The target was a type II toxin-antitoxin system RelE/ParE family toxin.

Target sequence: MRDTWQIEIEPEVRQWLALLSDPHYDKAERAADMLAAQPTTLGEPYSRHLGGKLRELRFTMDGNAVRITYWLAPERRIVFLTVFRKTRQREGAEVERAQHAQKACEADHGRAEHSYDRTEEESS

Starting minibinder sequence: MFYFNDRGNLVIAADAPPEERRAIHRFLKFRRRMYEQGYGHLPDREIWRRFRIVDARRRARNGQ

All structures, and every gain, loss or lack of change described here, were computed rather than measured.

## Step 1: L10R

With L10R, in its second strand, the design was expected to be a far weaker binder than the start. Leucine had paired its backbone with target I9 and rested against target I9 and R14. The arginine variant could not be placed reliably, so its contacts were unknown, but a positive charge probably suited neither of those neighbours.

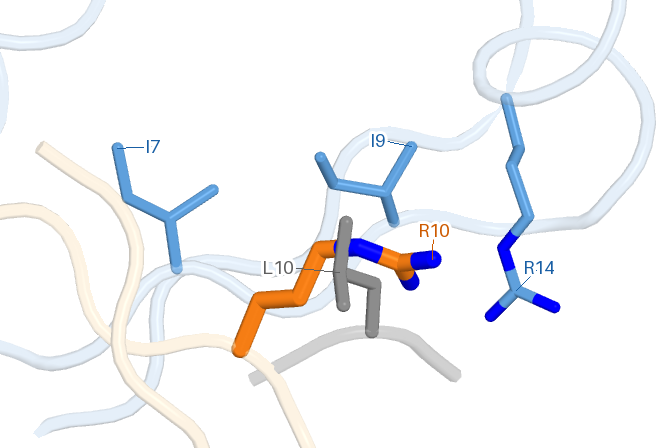
Binder edit L10R, with the old side chain in gray, the new one in orange and target I7, I9 and R14 in blue. Throughout, dashed lines are the polar contacts of just the one model drawn; only those that persist from model to model count as bonds in the text.

## Step 2: Y35F

Y35F, in the binder's first helix, left predicted binding about the same and was not kept. Neither ring made lasting contact with the target, suggesting that the hydroxyl was dispensable. Elsewhere, binder R32 gained a hydrogen bond to the backbone of target L19.

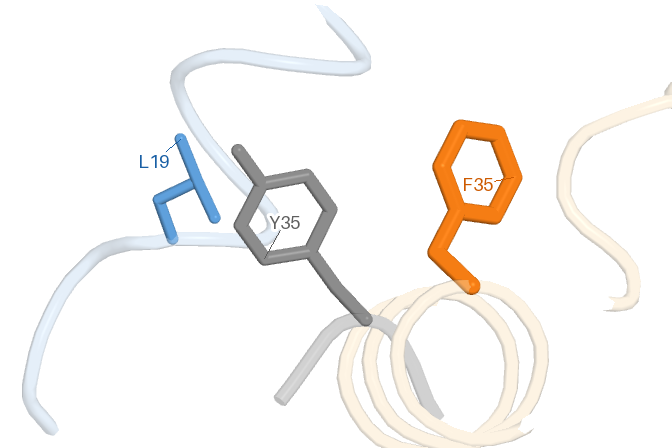
Binder edit Y35F, shown with target L19.

## Step 3: A13Y

The second-strand edit A13Y was expected to give a binder comparable to the start. Alanine had only grazed target W5 and Q6, whereas tyrosine lay against target R2 and Q6. Binder D15 also gained a salt bridge to target R2 and contact with T4. The added contacts brought no evident benefit, and alanine stayed.

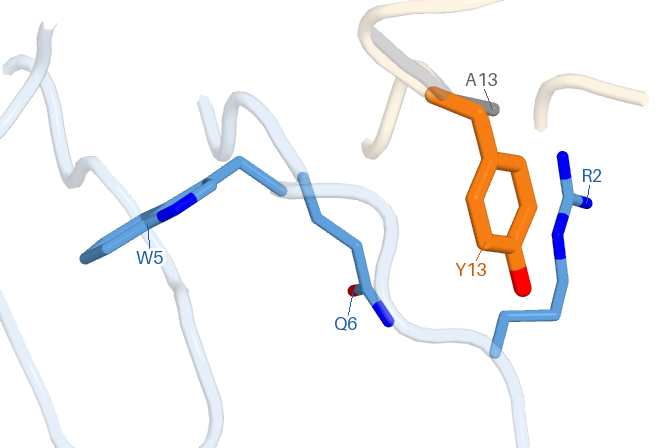
Binder edit A13Y, with target R2, W5 and Q6.

## Step 4: N5R

A much weaker binder was expected from N5R, in the first strand. Asparagine had hydrogen-bonded to target E8; arginine formed a salt bridge with it but also approached target R77. The binder shifted, losing the hydrogen bond from its N9 to target E8 and the contact of its L10 with target R14. Charge repulsion and extra length may have outweighed the new ion pair.

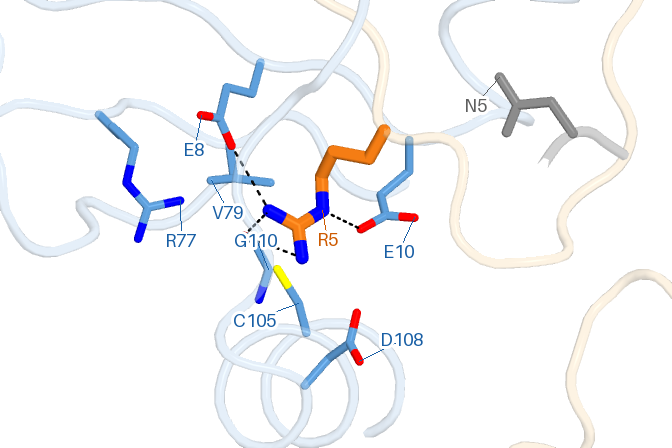
Binder edit N5R, with the old binder overlaid on the new pose and target residues including E8, E10 and R77.

## Step 5: A14F

The loop edit A14F was expected to weaken the binder. Alanine had sat against target W5 and shared a backbone hydrogen bond with it. Phenylalanine instead met target D33 and A36 in a shifted pose, where binder H25 gained a hydrogen bond to target D22 and binder L10 lost contact with target R14. The ring was probably too bulky to preserve the backbone pairing.

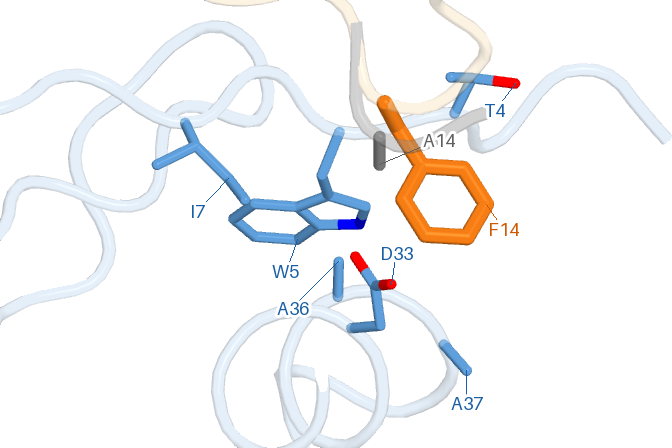
Binder edit A14F, with target residues including W5, D33 and A36.

## Step 6: L28Y

L28Y, in the first helix, was expected to yield a far weaker binder than the start. Leucine had nestled against target R14, A18 and Y25; tyrosine kept these partners and added L17. The contacts alone did not explain the loss, although the site may have poorly accommodated a larger ring with a polar tip.

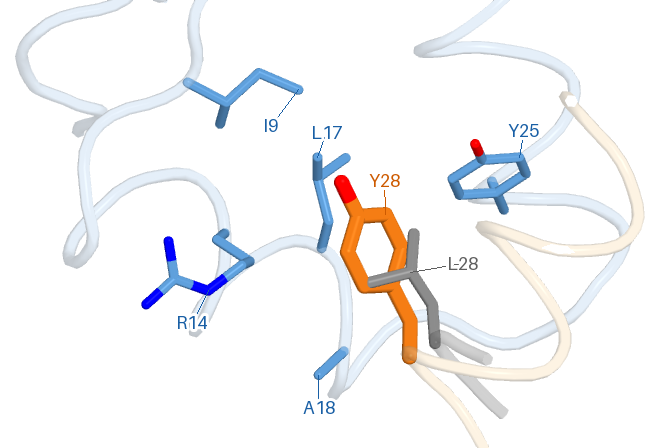
Binder edit L28Y, with target I9, R14, L17, A18 and Y25.

## Step 7: R21K

The variant carrying R21K, in the first helix, was expected to be a stronger binder and replaced the start as the best design so far. Arginine had formed salt bridges with target E29 and D33, while lysine paired with D33 alone. The slimmer cation may have fitted this acidic helix better, but the contacts did not establish why.

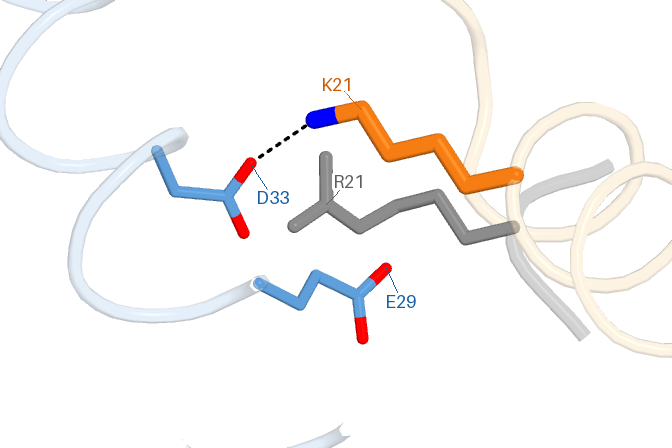
Binder edit R21K, with target E29 and D33.

## Step 8: R32K

Adding R32K to the R21K design made little difference to expected binding, and the edit was dropped. From the binder's first helix, arginine had only brushed target A18, L19 and L20, and lysine found no steady partner. The lost contact apparently contributed little.

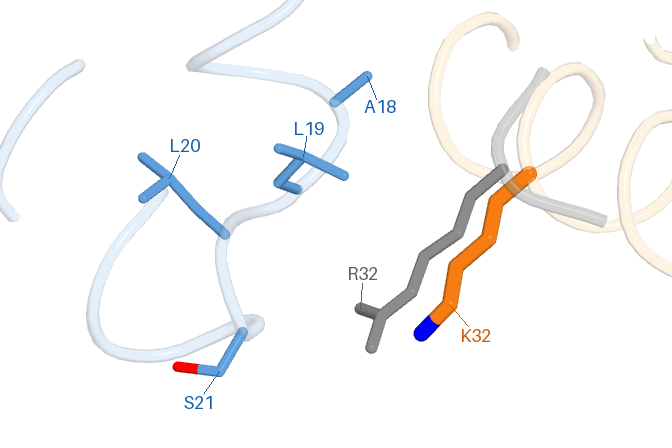
Binder edit R32K, with target A18, L19, L20 and S21.

## Step 9: D6A

With the loop edit D6A, the binder was expected to be about as strong as the best design so far. Aspartate had lightly touched target R111, E113 and S115, whereas alanine made no persistent contact. The charge seemed unnecessary, but the edit was not carried forward.

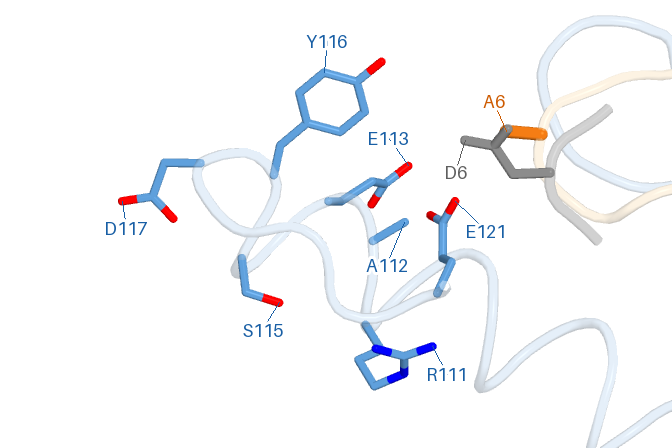
Binder edit D6A, with target residues including R111, E113 and S115.

## Step 10: N9Y

N9Y, in the second strand, was expected to produce a much weaker binder. Asparagine had hydrogen-bonded to target E8 and lain along E8, I9 and E10. Tyrosine bonded to target E10 instead and contacted E8, E10, P11 and H109. Among other changes, binder N5 and R7 lost their polar links to target E8, while R7 gained a hydrogen bond to the backbone of target D108. Disruption around E8 was a plausible cause.

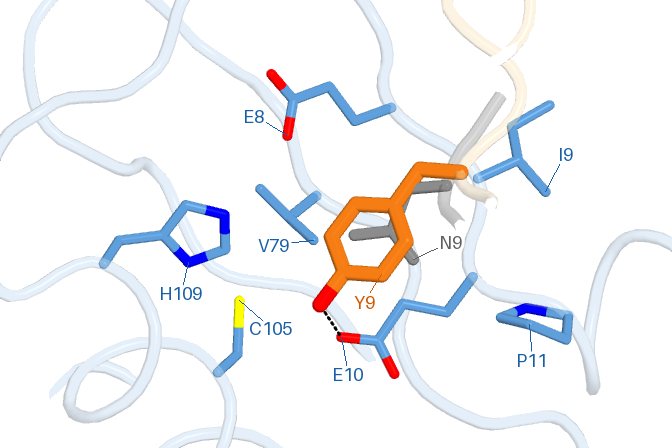
Binder edit N9Y, with target residues including E8, E10, P11 and H109.

## Step 11: I12E

Neither a stronger nor a weaker binder was expected from I12E, in the second strand, and it was set aside. Both residues formed a backbone hydrogen bond with target I7, and binder V11 gained contact with target E8. Position 12 appeared to act through its main chain, which would explain its tolerance of a charge.

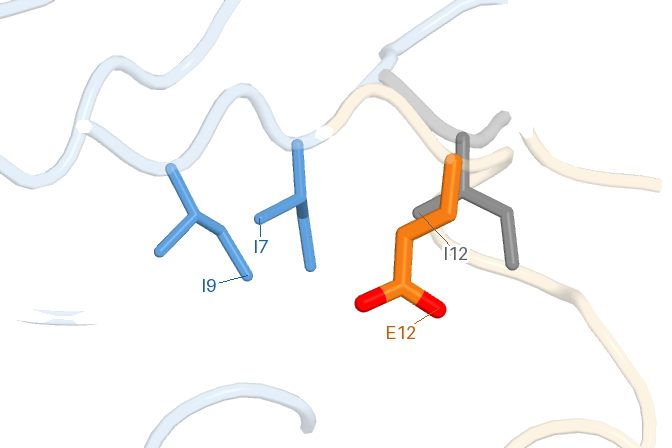
Binder edit I12E, with target I7 and I9.

## Step 12: R31W

R31W, in the first helix, was expected to make a stronger binder and was carried forward with R21K. Arginine had contacted target Q15 and A18 while holding its charge close to target R14. Tryptophan kept those contacts without the like charge, although binder A14 lost touch with target I7. Relief of repulsion, perhaps helped by a broad ring against the target helix, likely explained the gain.

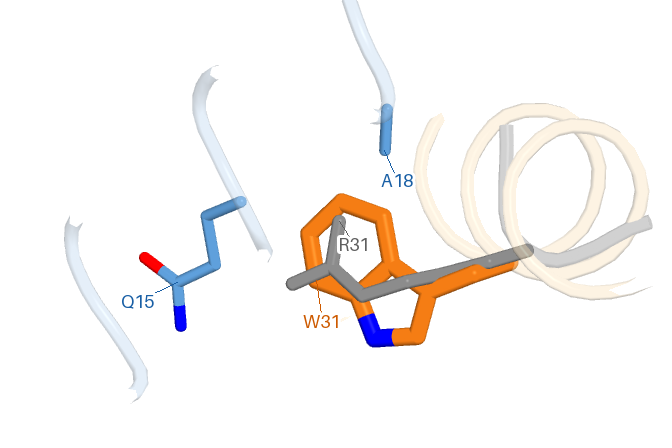
Binder edit R31W, with target Q15 and A18.

## Step 13: R7V

The loop edit R7V left the expected strength essentially unchanged and was not retained. Arginine had leaned on target D108, whereas valine met H109, and binder V11 gained contact with target E8. The loop seemed able to exchange partners at little cost.

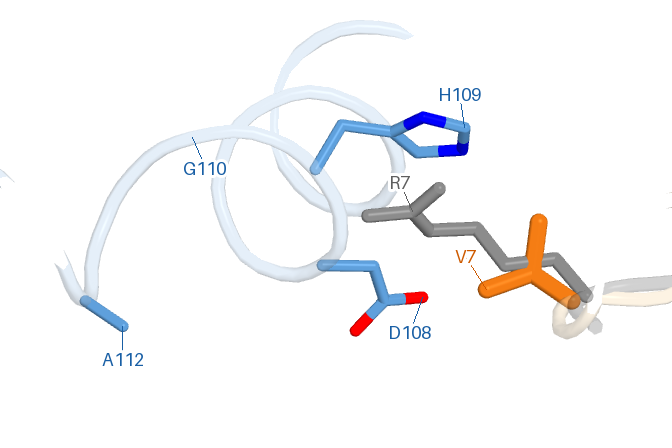
Binder edit R7V, with target D108, H109, G110 and A112.

## Step 14: D44F

The D44F variant, altered in the second helix, was expected to be a weaker binder than the best design so far. Aspartate had formed a salt bridge with target R14, while phenylalanine had no stable partner. The pose moved, separating binder L10, L28 and W31 from target R14, Y25 and Q15, respectively, despite new contacts elsewhere with target I7 and Y25. The salt bridge had probably helped to orient the binder.

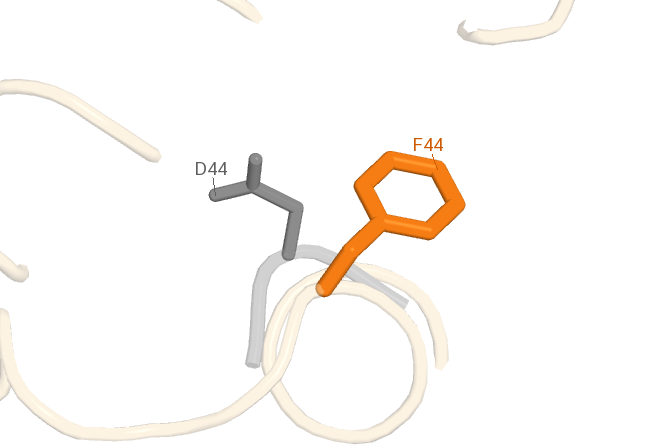
Binder edit D44F, with the old binder overlaid on the new pose and no target residue near enough to draw.

## Step 15: W48L

A stronger binder was expected from W48L, in the second helix, so it joined R21K and R31W in the best design so far. Neither side chain consistently touched the target, and contacts therefore did not explain the gain. An effect on the binder's own packing was possible.

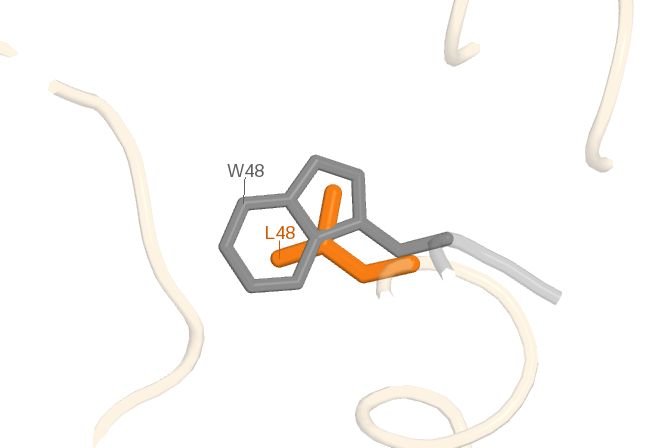
Binder edit W48L, with no target residue close enough to show.

## Step 16: H25R

H25R, in the first helix, was expected to give a similarly strong binder and was not adopted. Histidine had rested against target D22 and Y25, while arginine kept only Y25. The added charge formed no salt bridge, which may be why it offered no advantage.

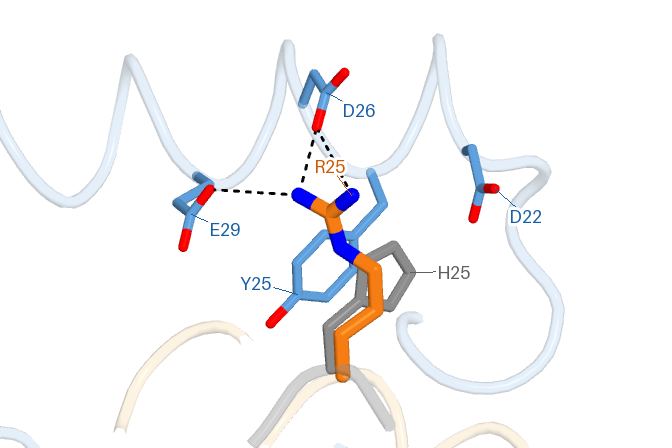
Binder edit H25R, with target D22, Y25, D26 and E29.

## Step 17: Y3F

Predicted binding stayed about level with Y3F, in the first strand, and tyrosine was retained. It had only skimmed target Q6, and phenylalanine made no lasting contact; binder R7 also lost contact with target H109. The hydroxyl appeared to matter little.

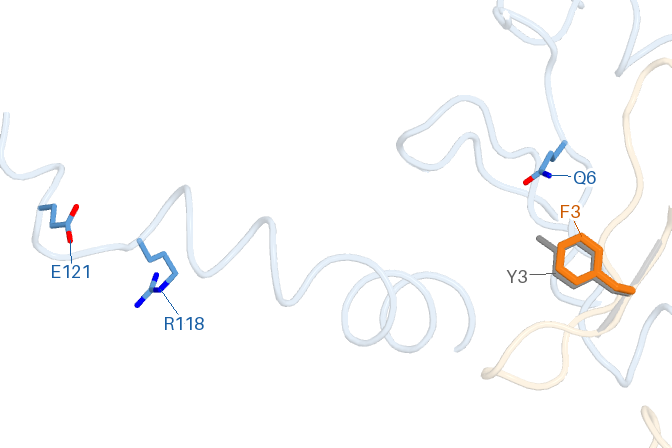
Binder edit Y3F, with target Q6, R118 and E121.

## Final design and target preferences

The best design overall combined R21K, R31W and W48L. It was expected to be a far stronger binder than the start, and its interface was modelled with confidence.

Final sequence: MFYFNDRGNLVIAADAPPEEKRAIHRFLKFWRRMYEQGYGHLPDREILRRFRIVDARRRARNGQ

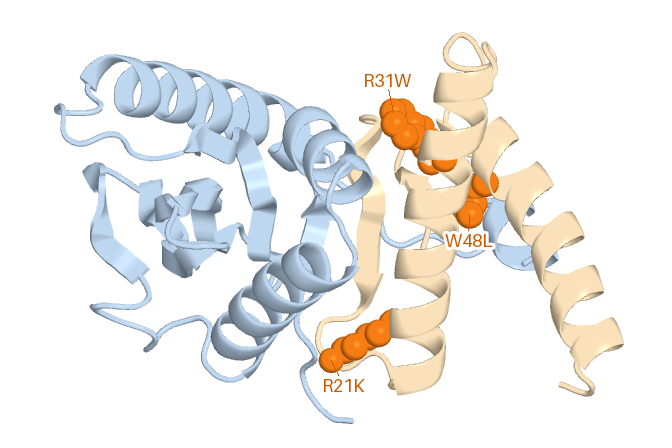
The final complex, with the target in pale blue, the binder in pale orange and the side chains changed by R21K, R31W and W48L as orange spheres.

The predictions favored a binder that paired the backbone of its L10, I12 and A14 with target I9, I7 and W5. Along this edge they preferred nonpolar leucine at binder position 10, small alanine at 14, and compact, neutral asparagines at 5 and 9 near target E8.

Against the target's helices, they favored leucine at binder position 28, among target R14, A18 and Y25, and uncharged tryptophan at 31, over target Q15 and A18. Binder K21 and D44 supplied complementary charges for target D33 and R14. Binder K29 also paired with target D22 but was never varied. Away from the target, leucine was preferred to tryptophan at binder position 48.

The edits tried at binder positions 3, 6, 7, 12, 13, 25, 32 and 35 made little predicted difference. The predictions argued against arginine at 5, 10 or 31, near the target's own arginines, against aromatic rings at 9, 14 or 28, and against giving up the acidic side chain at 44.